Substitutions in a minibinder against an Aspergillus peptidase C51 domain

The target is a peptidase C51 domain-containing protein from Aspergillus.

Target sequence: MTDYAQPLSKVMEMTSPPPPPMTLPDMPTPAQSIPTTLEFAPHAPATTPPIPSIAAYWNNSCAGGDVQSNYCAHYLSDAFIHAGYTELSQPNQHINARCQTTARRPIRARDMWSCFWSKAQVSSRSVQRNTGWWAVFQLNESQYWGGHVAVLDSNAWVYYGTGWYPDWDQYCYQW

Starting minibinder: NLLEWLDRLLEKGLSPEEVLREIKERYPSRDDRRILADEAMRRMEAANGGEIIEGVDMSQVFN

Here is the predicted structure of the unmutated complex.
Amino acid sequence: MTDYAQPLSKVMEMTSPPPPPMTLPDMPTPAQSIPTTLEFAPHAPATTPPIPSIAAYWNNSCAGGDVQSNYCAHYLSDAFIHAGYTELSQPNQHINARCQTTARRPIRARDMWSCFWSKAQVSSRSVQRNTGWWAVFQLNESQYWGGHVAVLDSNAWVYYGTGWYPDWDQYCYQW
Amino acid sequence: NLLEWLDRLLEKGLSPEEVLREIKERYPSRDDRRILADEAMRRMEAANGGEIIEGVDMSQVFN
Repeated sequence: MTDYAQPLSKVMEMTSPPPPPMTLPDMPTPAQSIPTTLEFAPHAPATTPPIPSIAAYWNNSCAGGDVQSNYCAHYLSDAFIHAGYTELSQPNQHINARCQTTARRPIRARDMWSCFWSKAQVSSRSVQRNTGWWAVFQLNESQYWGGHVAVLDSNAWVYYGTGWYPDWDQYCYQW
Repeated sequence: NLLEWLDRLLEKGLSPEEVLREIKERYPSRDDRRILADEAMRRMEAANGGEIIEGVDMSQVFN
């Protein structure tokens, strides 16, 4: 119980809605396995690691432990960092909220969005099937701290992240 | 650019509601308003000792 006496920012990140009540025809399914990075590793690194590499490290956990499991960005930010997005593990004026473990992972999707919206080479409000891999931010319109982030494999129609909230304000990026 | 304008706006010491209203009045693009509003609130939260600023409803800035 010890870690729930947290700042309001952690409580507000828990405003992510419950899992969808039913499978909708066009909703992606959650990832169950970690794909091998060999399927998506062949391109030379630019300054920004490829999105499929994030999925390769998705394991629904944080290097610092499993406290605060209900935060929308917490475990996916851990996968980002392992994939090479090291700016997320360093002091960063875009990141206001971090987990209380020594891993100090970003826990708020809005903070991650602040880091990445300007890096996009392709931007869309929705994802079409068979268009590759996307970083997807689903942002609450009334609460500035409320949001969710996932990685989407549009070919398999599978998302990597702790949930999927299609009714929120959606921003989809490739880089 | 958007962030230079925002820097000047935030120097005025306006309330969060006033900042959001200025953004809505100045920028017709919803995506620009999202960028500016989110960044404004993040910066104001940081200036508020890292505490969430309660009672602010952002939804009207996106209409």

All structures and binding effects here are computed predictions, not laboratory measurements.

1. Problem: What does I35L+D38Y+D57S do to the starting binder, the first baseline? Solution: It is predicted to improve binding greatly and becomes the baseline. In the binder's third helix, D38 packs against target R110 and W113 and forms a salt bridge with R110. Y38 gives up the bridge but keeps the packing, reaches target L139, Y144 and D169, and hydrogen-bonds to D169 and the E141 backbone. L35, like I35, lies against target W113 and W117, while loop residue S57 makes no lasting contact. The pose shifts, costing binder R30 its salt bridges. Tyrosine's ring and hydroxyl plausibly suit this partly hydrophobic, partly polar patch, though no substitution is tested alone.

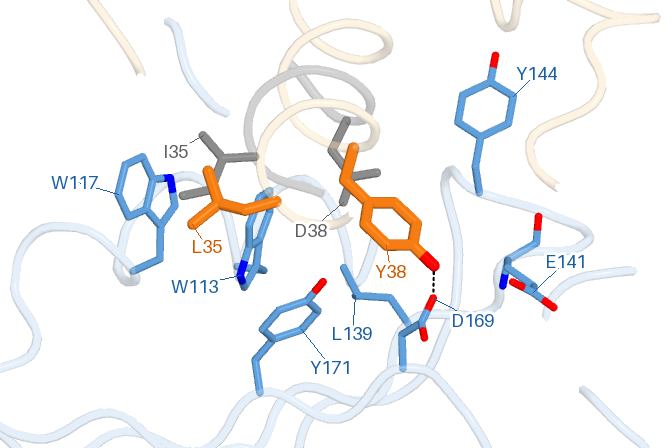
D38Y and I35L near target W113, W117, L139 and D169, with old side chains gray, new ones orange and target residues blue. These views use one predicted model apiece and draw its polar contacts as dashes; the text counts only contacts that most of the models share.

2. Problem: How does the binder fare with E45H in helix 3 plus I53F in the following loop? Solution: The pair is predicted to be very harmful, and the baseline stands. Binder E45 forms salt bridges with target R108 and R110 and a hydrogen bond with Y144, which I53 also bonds through its backbone. The mutant cannot be placed reliably. Losing a negative charge beside two arginines is a likely cause, though the bulkier F53 may contribute.

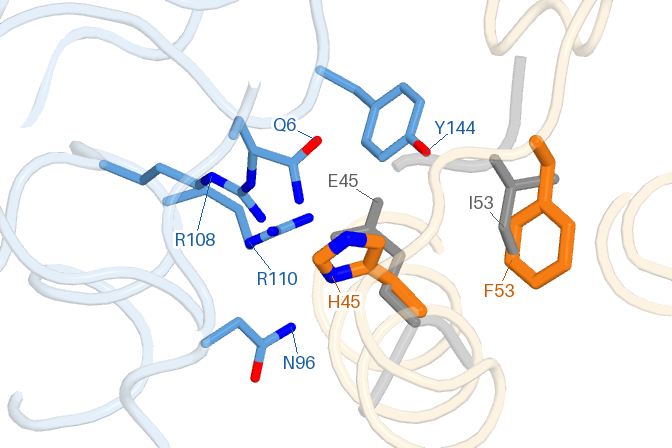
E45H and I53F, overlaid on the baseline pose, near target R108, R110 and Y144.

3. Problem: What follows from R34H+E51S? Solution: Affinity is expected to be sharply reduced, so neither substitution is kept. Binder R34, in helix 3, packs against target D169 and forms a salt bridge with it, whereas loop residue E51 has no regular partner. No dependable binding arrangement emerges. Histidine, shorter and mostly uncharged, probably cannot replace that bridge.

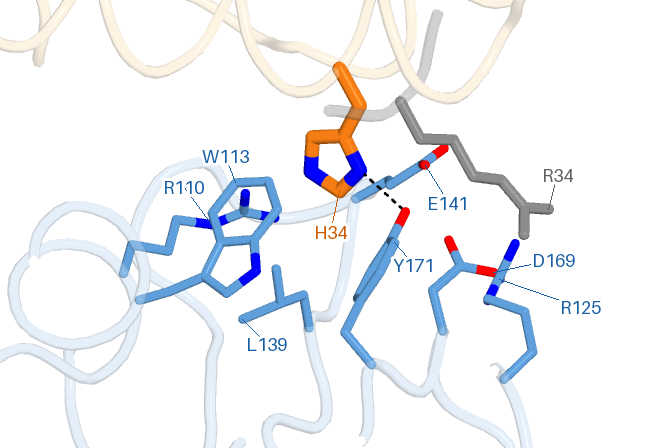
R34H with target E141, D169 and Y171.

4. Problem: What is the effect of R42N+G50K+M58Y? Solution: This mutant is predicted to impair binding severely and is dropped. Binder R42, in helix 3, hydrogen-bonds to target N96, S114 and the Q93 backbone and packs against H94 and R110. In the binder's loop, the G50 backbone bonds to target R108, and M58 rests on Y144. The mutant's position is uncertain. Lysine beside R108 could be repelled, but three contacting residues change at once.

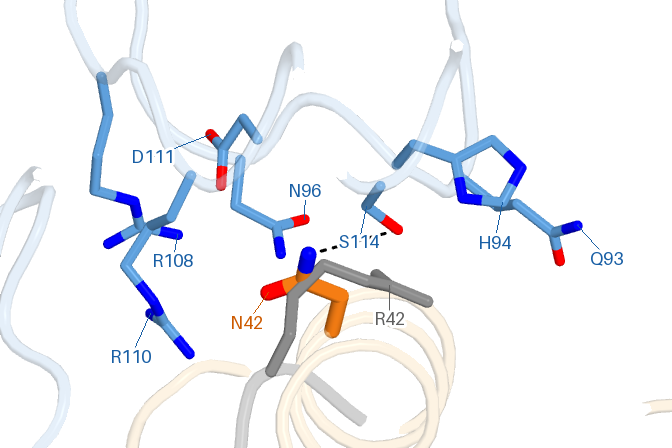
R42N with target Q93, H94, N96 and S114.

5. Problem: And what about R42N+G55E+M58Y? Solution: It is predicted to be highly damaging, leaving the baseline in place. Binder N42 bonds to target N96, R110 and S114 but lacks arginine's contacts with Q93 and H94. Y58 leaves target Y144 for R110 and E141, and loop position 55 stays off the interface. The pose shifts: binder R30 regains its salt bridges, but Y38 loses its packing on target L139 and Y144 and its bond to D169. That disturbance of Y38 may account for the cost.

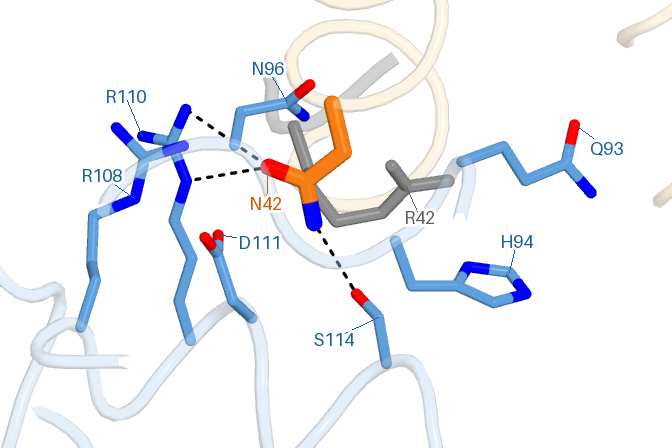
R42N with target H94, N96, R110 and S114.

6. Problem: How does helix 3 respond to L35Y+Y38F+E45R? Solution: Binding is predicted to be heavily impaired, and the mutant is discarded. It yields no trustworthy pose, and each substitution is suspect. Binder Y35 puts a large ring where leucine fits against target W113 and W117. F38 lacks the hydroxyl for tyrosine's hydrogen bonding. R45 turns an attraction to target R108 and R110 into a likely repulsion.

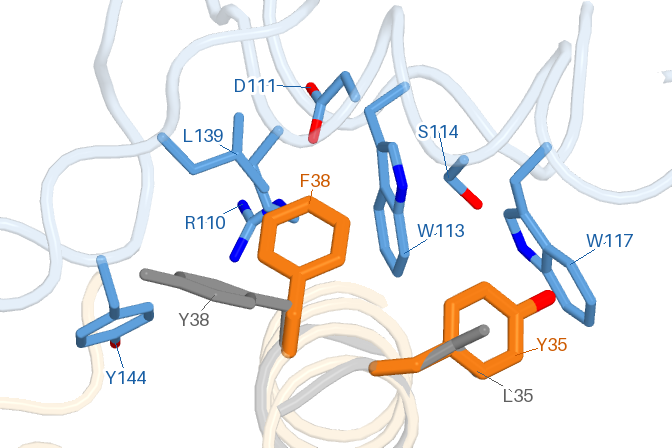
Y38F and L35Y, overlaid on the baseline pose, near target W113, W117 and L139.

7. Problem: Where does E39L+R42N+E54Y lead? Solution: The combination is expected to reduce affinity substantially, so the baseline holds. Binder L39, in helix 3, packs against target W113, S114 and W117 but cannot make glutamate's hydrogen bond to S114. N42 bonds to target D111, N96 and the H94 backbone, and loop residue Y54 only grazes target P7 and L8. Binder Y38 loses contact with Y144, and E45 sits near the like-charged target D111. Extra packing may not repay the lost bond at 39, though the cause is not isolated.

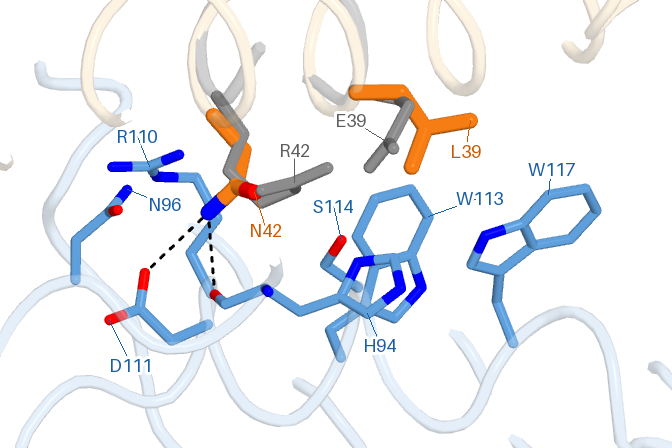
R42N and E39L with target H94, D111, W113, S114 and W117.

8. Problem: What happens with R34Y+E39W+G50V? Solution: These substitutions are predicted to be strongly harmful and are set aside. The mutant finds no convincing placement. Binder Y34 cannot form a salt bridge with target D169, and W39 brings a bulky ring where glutamate bonds to target S114. Valine may also restrict the loop shape that lets the G50 backbone reach target R108.

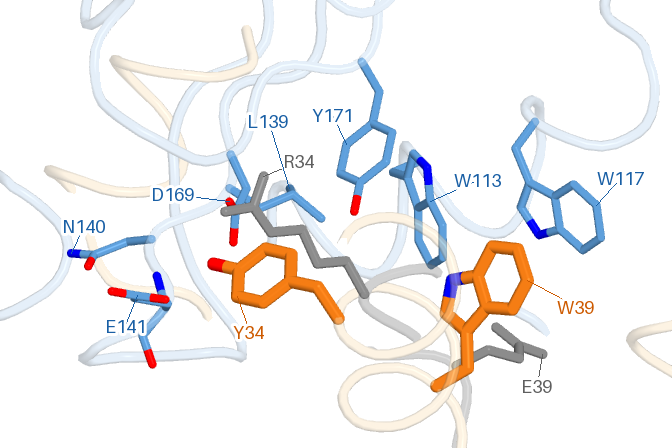
R34Y and E39W, overlaid on the baseline pose, near target W113, W117 and D169.

9. Problem: How does R42K+I52R+E54V compare with the baseline? Solution: It is predicted to impair binding markedly and goes no further. Its pose is unresolved. Binder K42 keeps the charge but has fewer hydrogen-bonding options than arginine. Loop residue I52 packs against target R108 and W145, so R52 could bring two positive charges together. Binder E54 has no stable contact to lose.

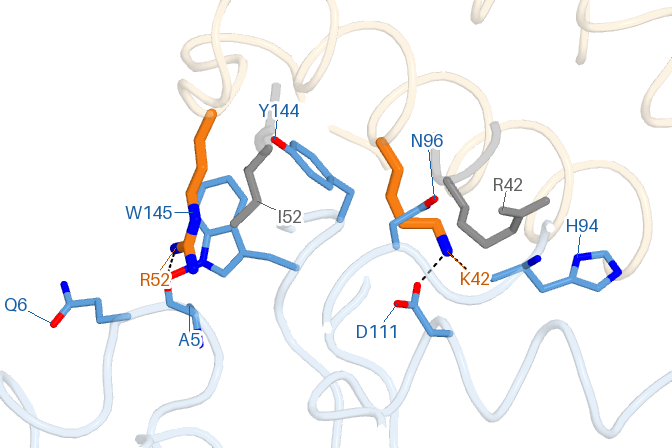
R42K and I52R with target H94, N96, Y144 and W145.

10. Problem: What comes of R42N+V56I? Solution: The pair is expected to enhance affinity and becomes the baseline. Binder N42 trades arginine's bond to the target Q93 backbone for bonds to the H94 backbone and D111, while still contacting N96, R110 and S114. Loop residue I56 only brushes target Y144, and binder E39 gains a hydrogen bond to W117. A small neutral amide may sit well beside positively charged R110. The earlier losses with R42N may therefore reflect its companion substitutions, although V56I could share the credit here.

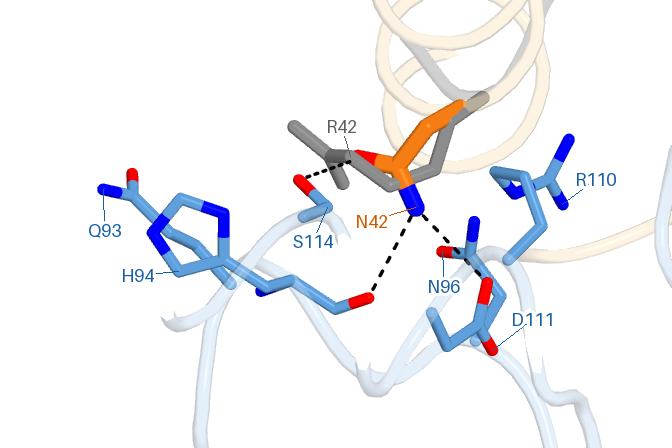
R42N with target H94, N96, R110, D111 and S114.

11. Problem: What does G50K+G55E+M58Y do in the binder's loop? Solution: It is predicted to be severely damaging, and the baseline is retained. No reliable complex is modelled. In the baseline, binder G50 bonds to target R108 through its backbone, M58 packs against E141 and Y144, and G55 has no lasting contact. Replacing two glycines may deny the loop its preferred shape, and lysine again lands near R108.

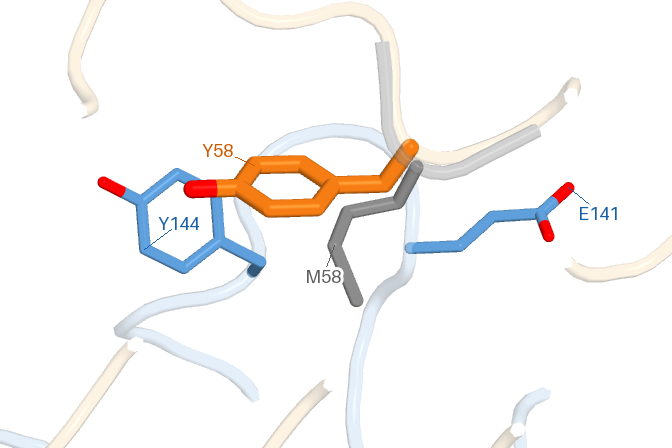
M58Y, overlaid on the baseline pose, near target E141 and Y144.

12. Problem: What is the result of Y38R+N42H+A46P? Solution: A steep reduction in affinity is expected, so none is adopted. The mutant's placement is unclear. Binder R38 replaces the extensively packed ring with a positive charge near target R110, and H42 may not reproduce asparagine's bonds to D111 and S114. A46 only skims target Q93 and N96, but proline there could distort helix 3.

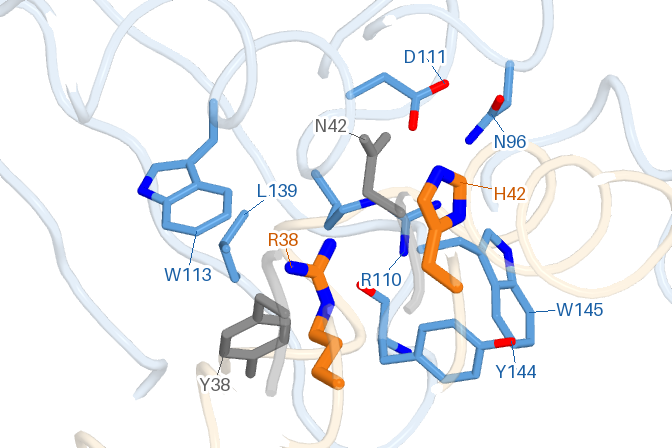
Y38R and N42H, overlaid on the baseline pose, near target R110, D111, W113 and L139.

13. Problem: How does the binder respond to R34A+E45Q+A46K? Solution: This set is predicted to be very harmful, and the baseline remains. No credible pose results. Binder A34 forfeits the salt bridges to target E141 and D169, and neutral Q45 forfeits those to R108 and R110. K46 adds positive charge near that arginine pair. Removing both sets of bridges probably explains much of the loss.

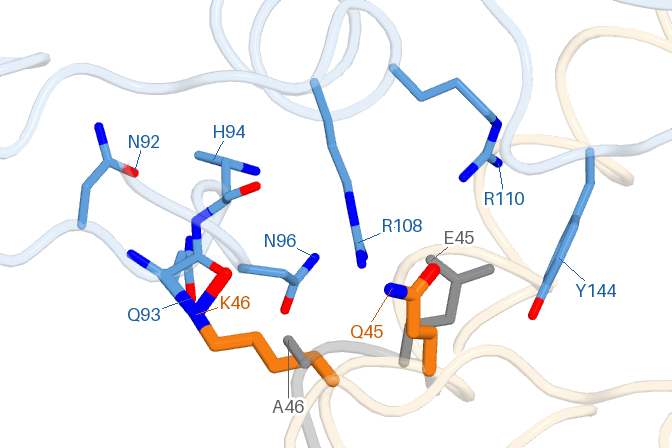
E45Q and A46K with target N96, R108, R110 and Y144.

14. Problem: What changes with E39M+N42F? Solution: Binding is predicted to be badly impaired, so the pair is left behind. The mutant cannot be positioned with confidence. Binder E39 hydrogen-bonds to target S114 and W117, and N42 to D111 and S114. Methionine and phenylalanine are poor substitutes for these polar groups and may leave their target partners unsatisfied.

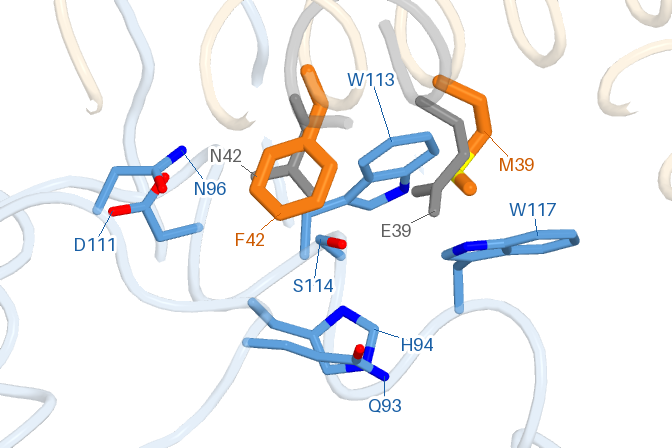
N42F and E39M with target D111, W113, S114 and W117.

15. Problem: What effect does D7E+R26Q+M58Y have? Solution: It is predicted to be advantageous and becomes the baseline. Binder positions 7 and 26, in helices 1 and 2, have no steady target contact before or after, and Y58 gives up methionine's packing on target E141 and Y144. Binder Y38 gains packing on E141 and hydrogen bonds to E141 and the L139 backbone. However, Y38 and M41 lose contact with target Y144, and N42 with R110. The substituted residues' contacts do not explain the gain, which may come indirectly through Y38.

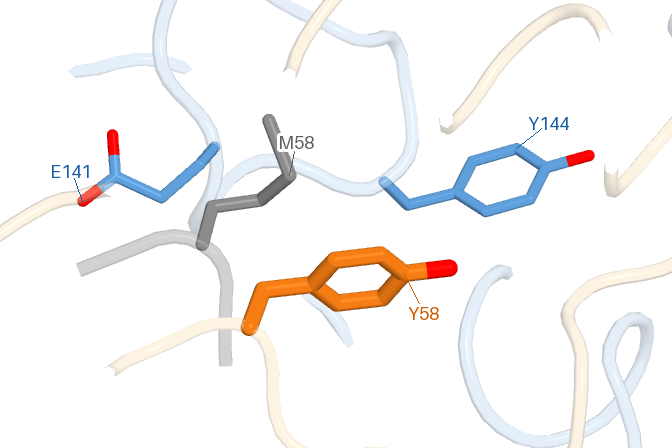
M58Y with target E141 and Y144.

16. Problem: How does L35I+Y38K fare? Solution: It is predicted to be deeply damaging and is not carried forward. No well-defined pose is found. Binder L35 packs against target W113, W117 and Y171, and isoleucine reaches both tryptophans in the starting design. Suspicion therefore falls mainly on K38, which lacks tyrosine's flat ring and puts a positive charge near target R110.

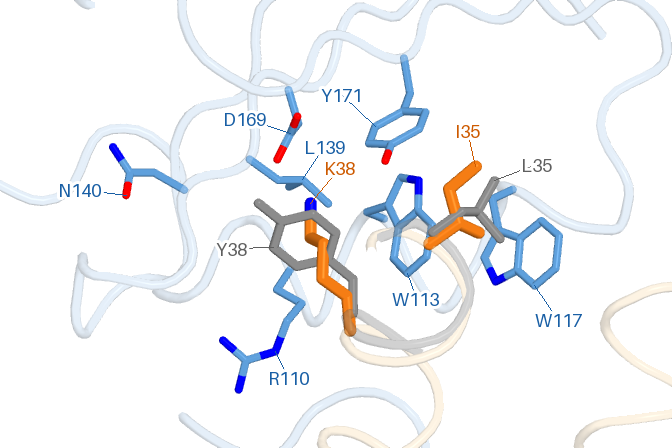
Y38K and L35I, overlaid on the baseline pose, near target R110, W113, W117 and L139.

17. Problem: What does E39D+A46Q+G50R bring? Solution: The mutant is expected to reduce affinity considerably, and the baseline is unchanged. Its pose remains in doubt. Binder D39 keeps glutamate's charge but may be too short to bond to target S114 and W117. A46 and G50 touch the target only lightly, yet larger residues could crowd N96, and R50 could repel target R108.

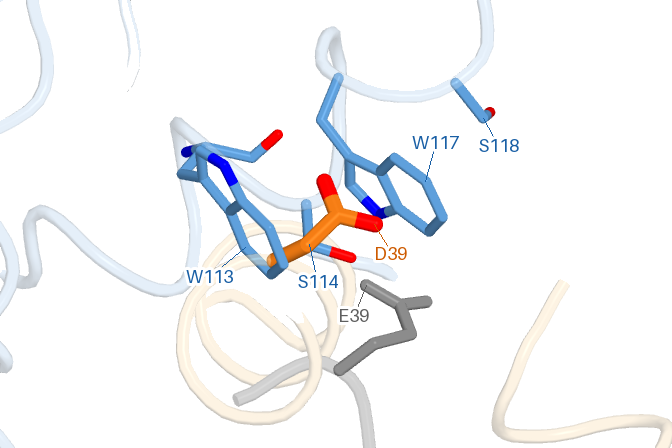
E39D, overlaid on the baseline pose, near target W113, S114 and W117.

The best design overall is mutant 15, which carries D7E+R26Q+I35L+D38Y+R42N+V56I+D57S+M58Y. It is predicted to bind much better than the starting design, with a confidently modelled interface.

Final sequence: NLLEWLERLLEKGLSPEEVLREIKEQYPSRDDRRLLAYEAMNRMEAANGGEIIEGISYSQVFN

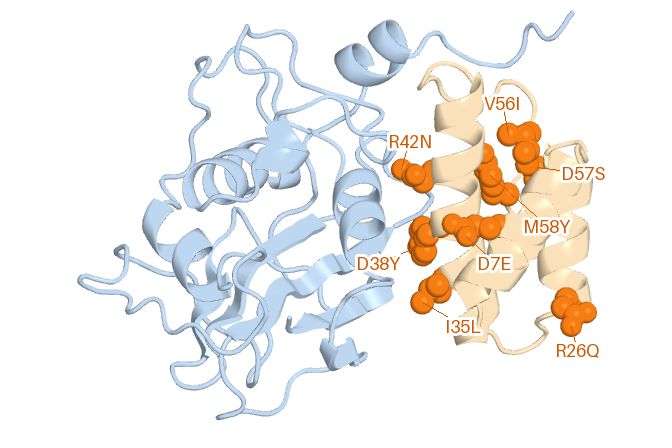
The final complex, with the target pale blue, the binder pale orange and side chains that differ from the start as orange spheres.

The predictions favor an interface carried by the binder's third helix. At its center, they favor tyrosine at 38, packing against target R110, W113, L139 and Y171 and hydrogen-bonding to E141 and D169. Beside it, an aliphatic residue such as L35 covers target W113 and W117. Glutamate at 39 and asparagine at 42 serve the polar groups of target S114, W117 and D111. Complementary charges flank this core: binder D31 meets target R125, R34 meets E141 and D169, and E45 meets R108 and R110. Binder L3, M41, I52 and F62 add packing around the edges.

The predictions disfavor removing the charges at binder positions 34 and 45, replacing Y38, shortening E39, making 39 or 42 hydrophobic, substituting the loop glycines, and adding positive charge near target R108 and R110. Every mutant combines substitutions, so these preferences are inferences, and R42N and M58Y show that the same change can appear in both a predicted gain and a predicted loss.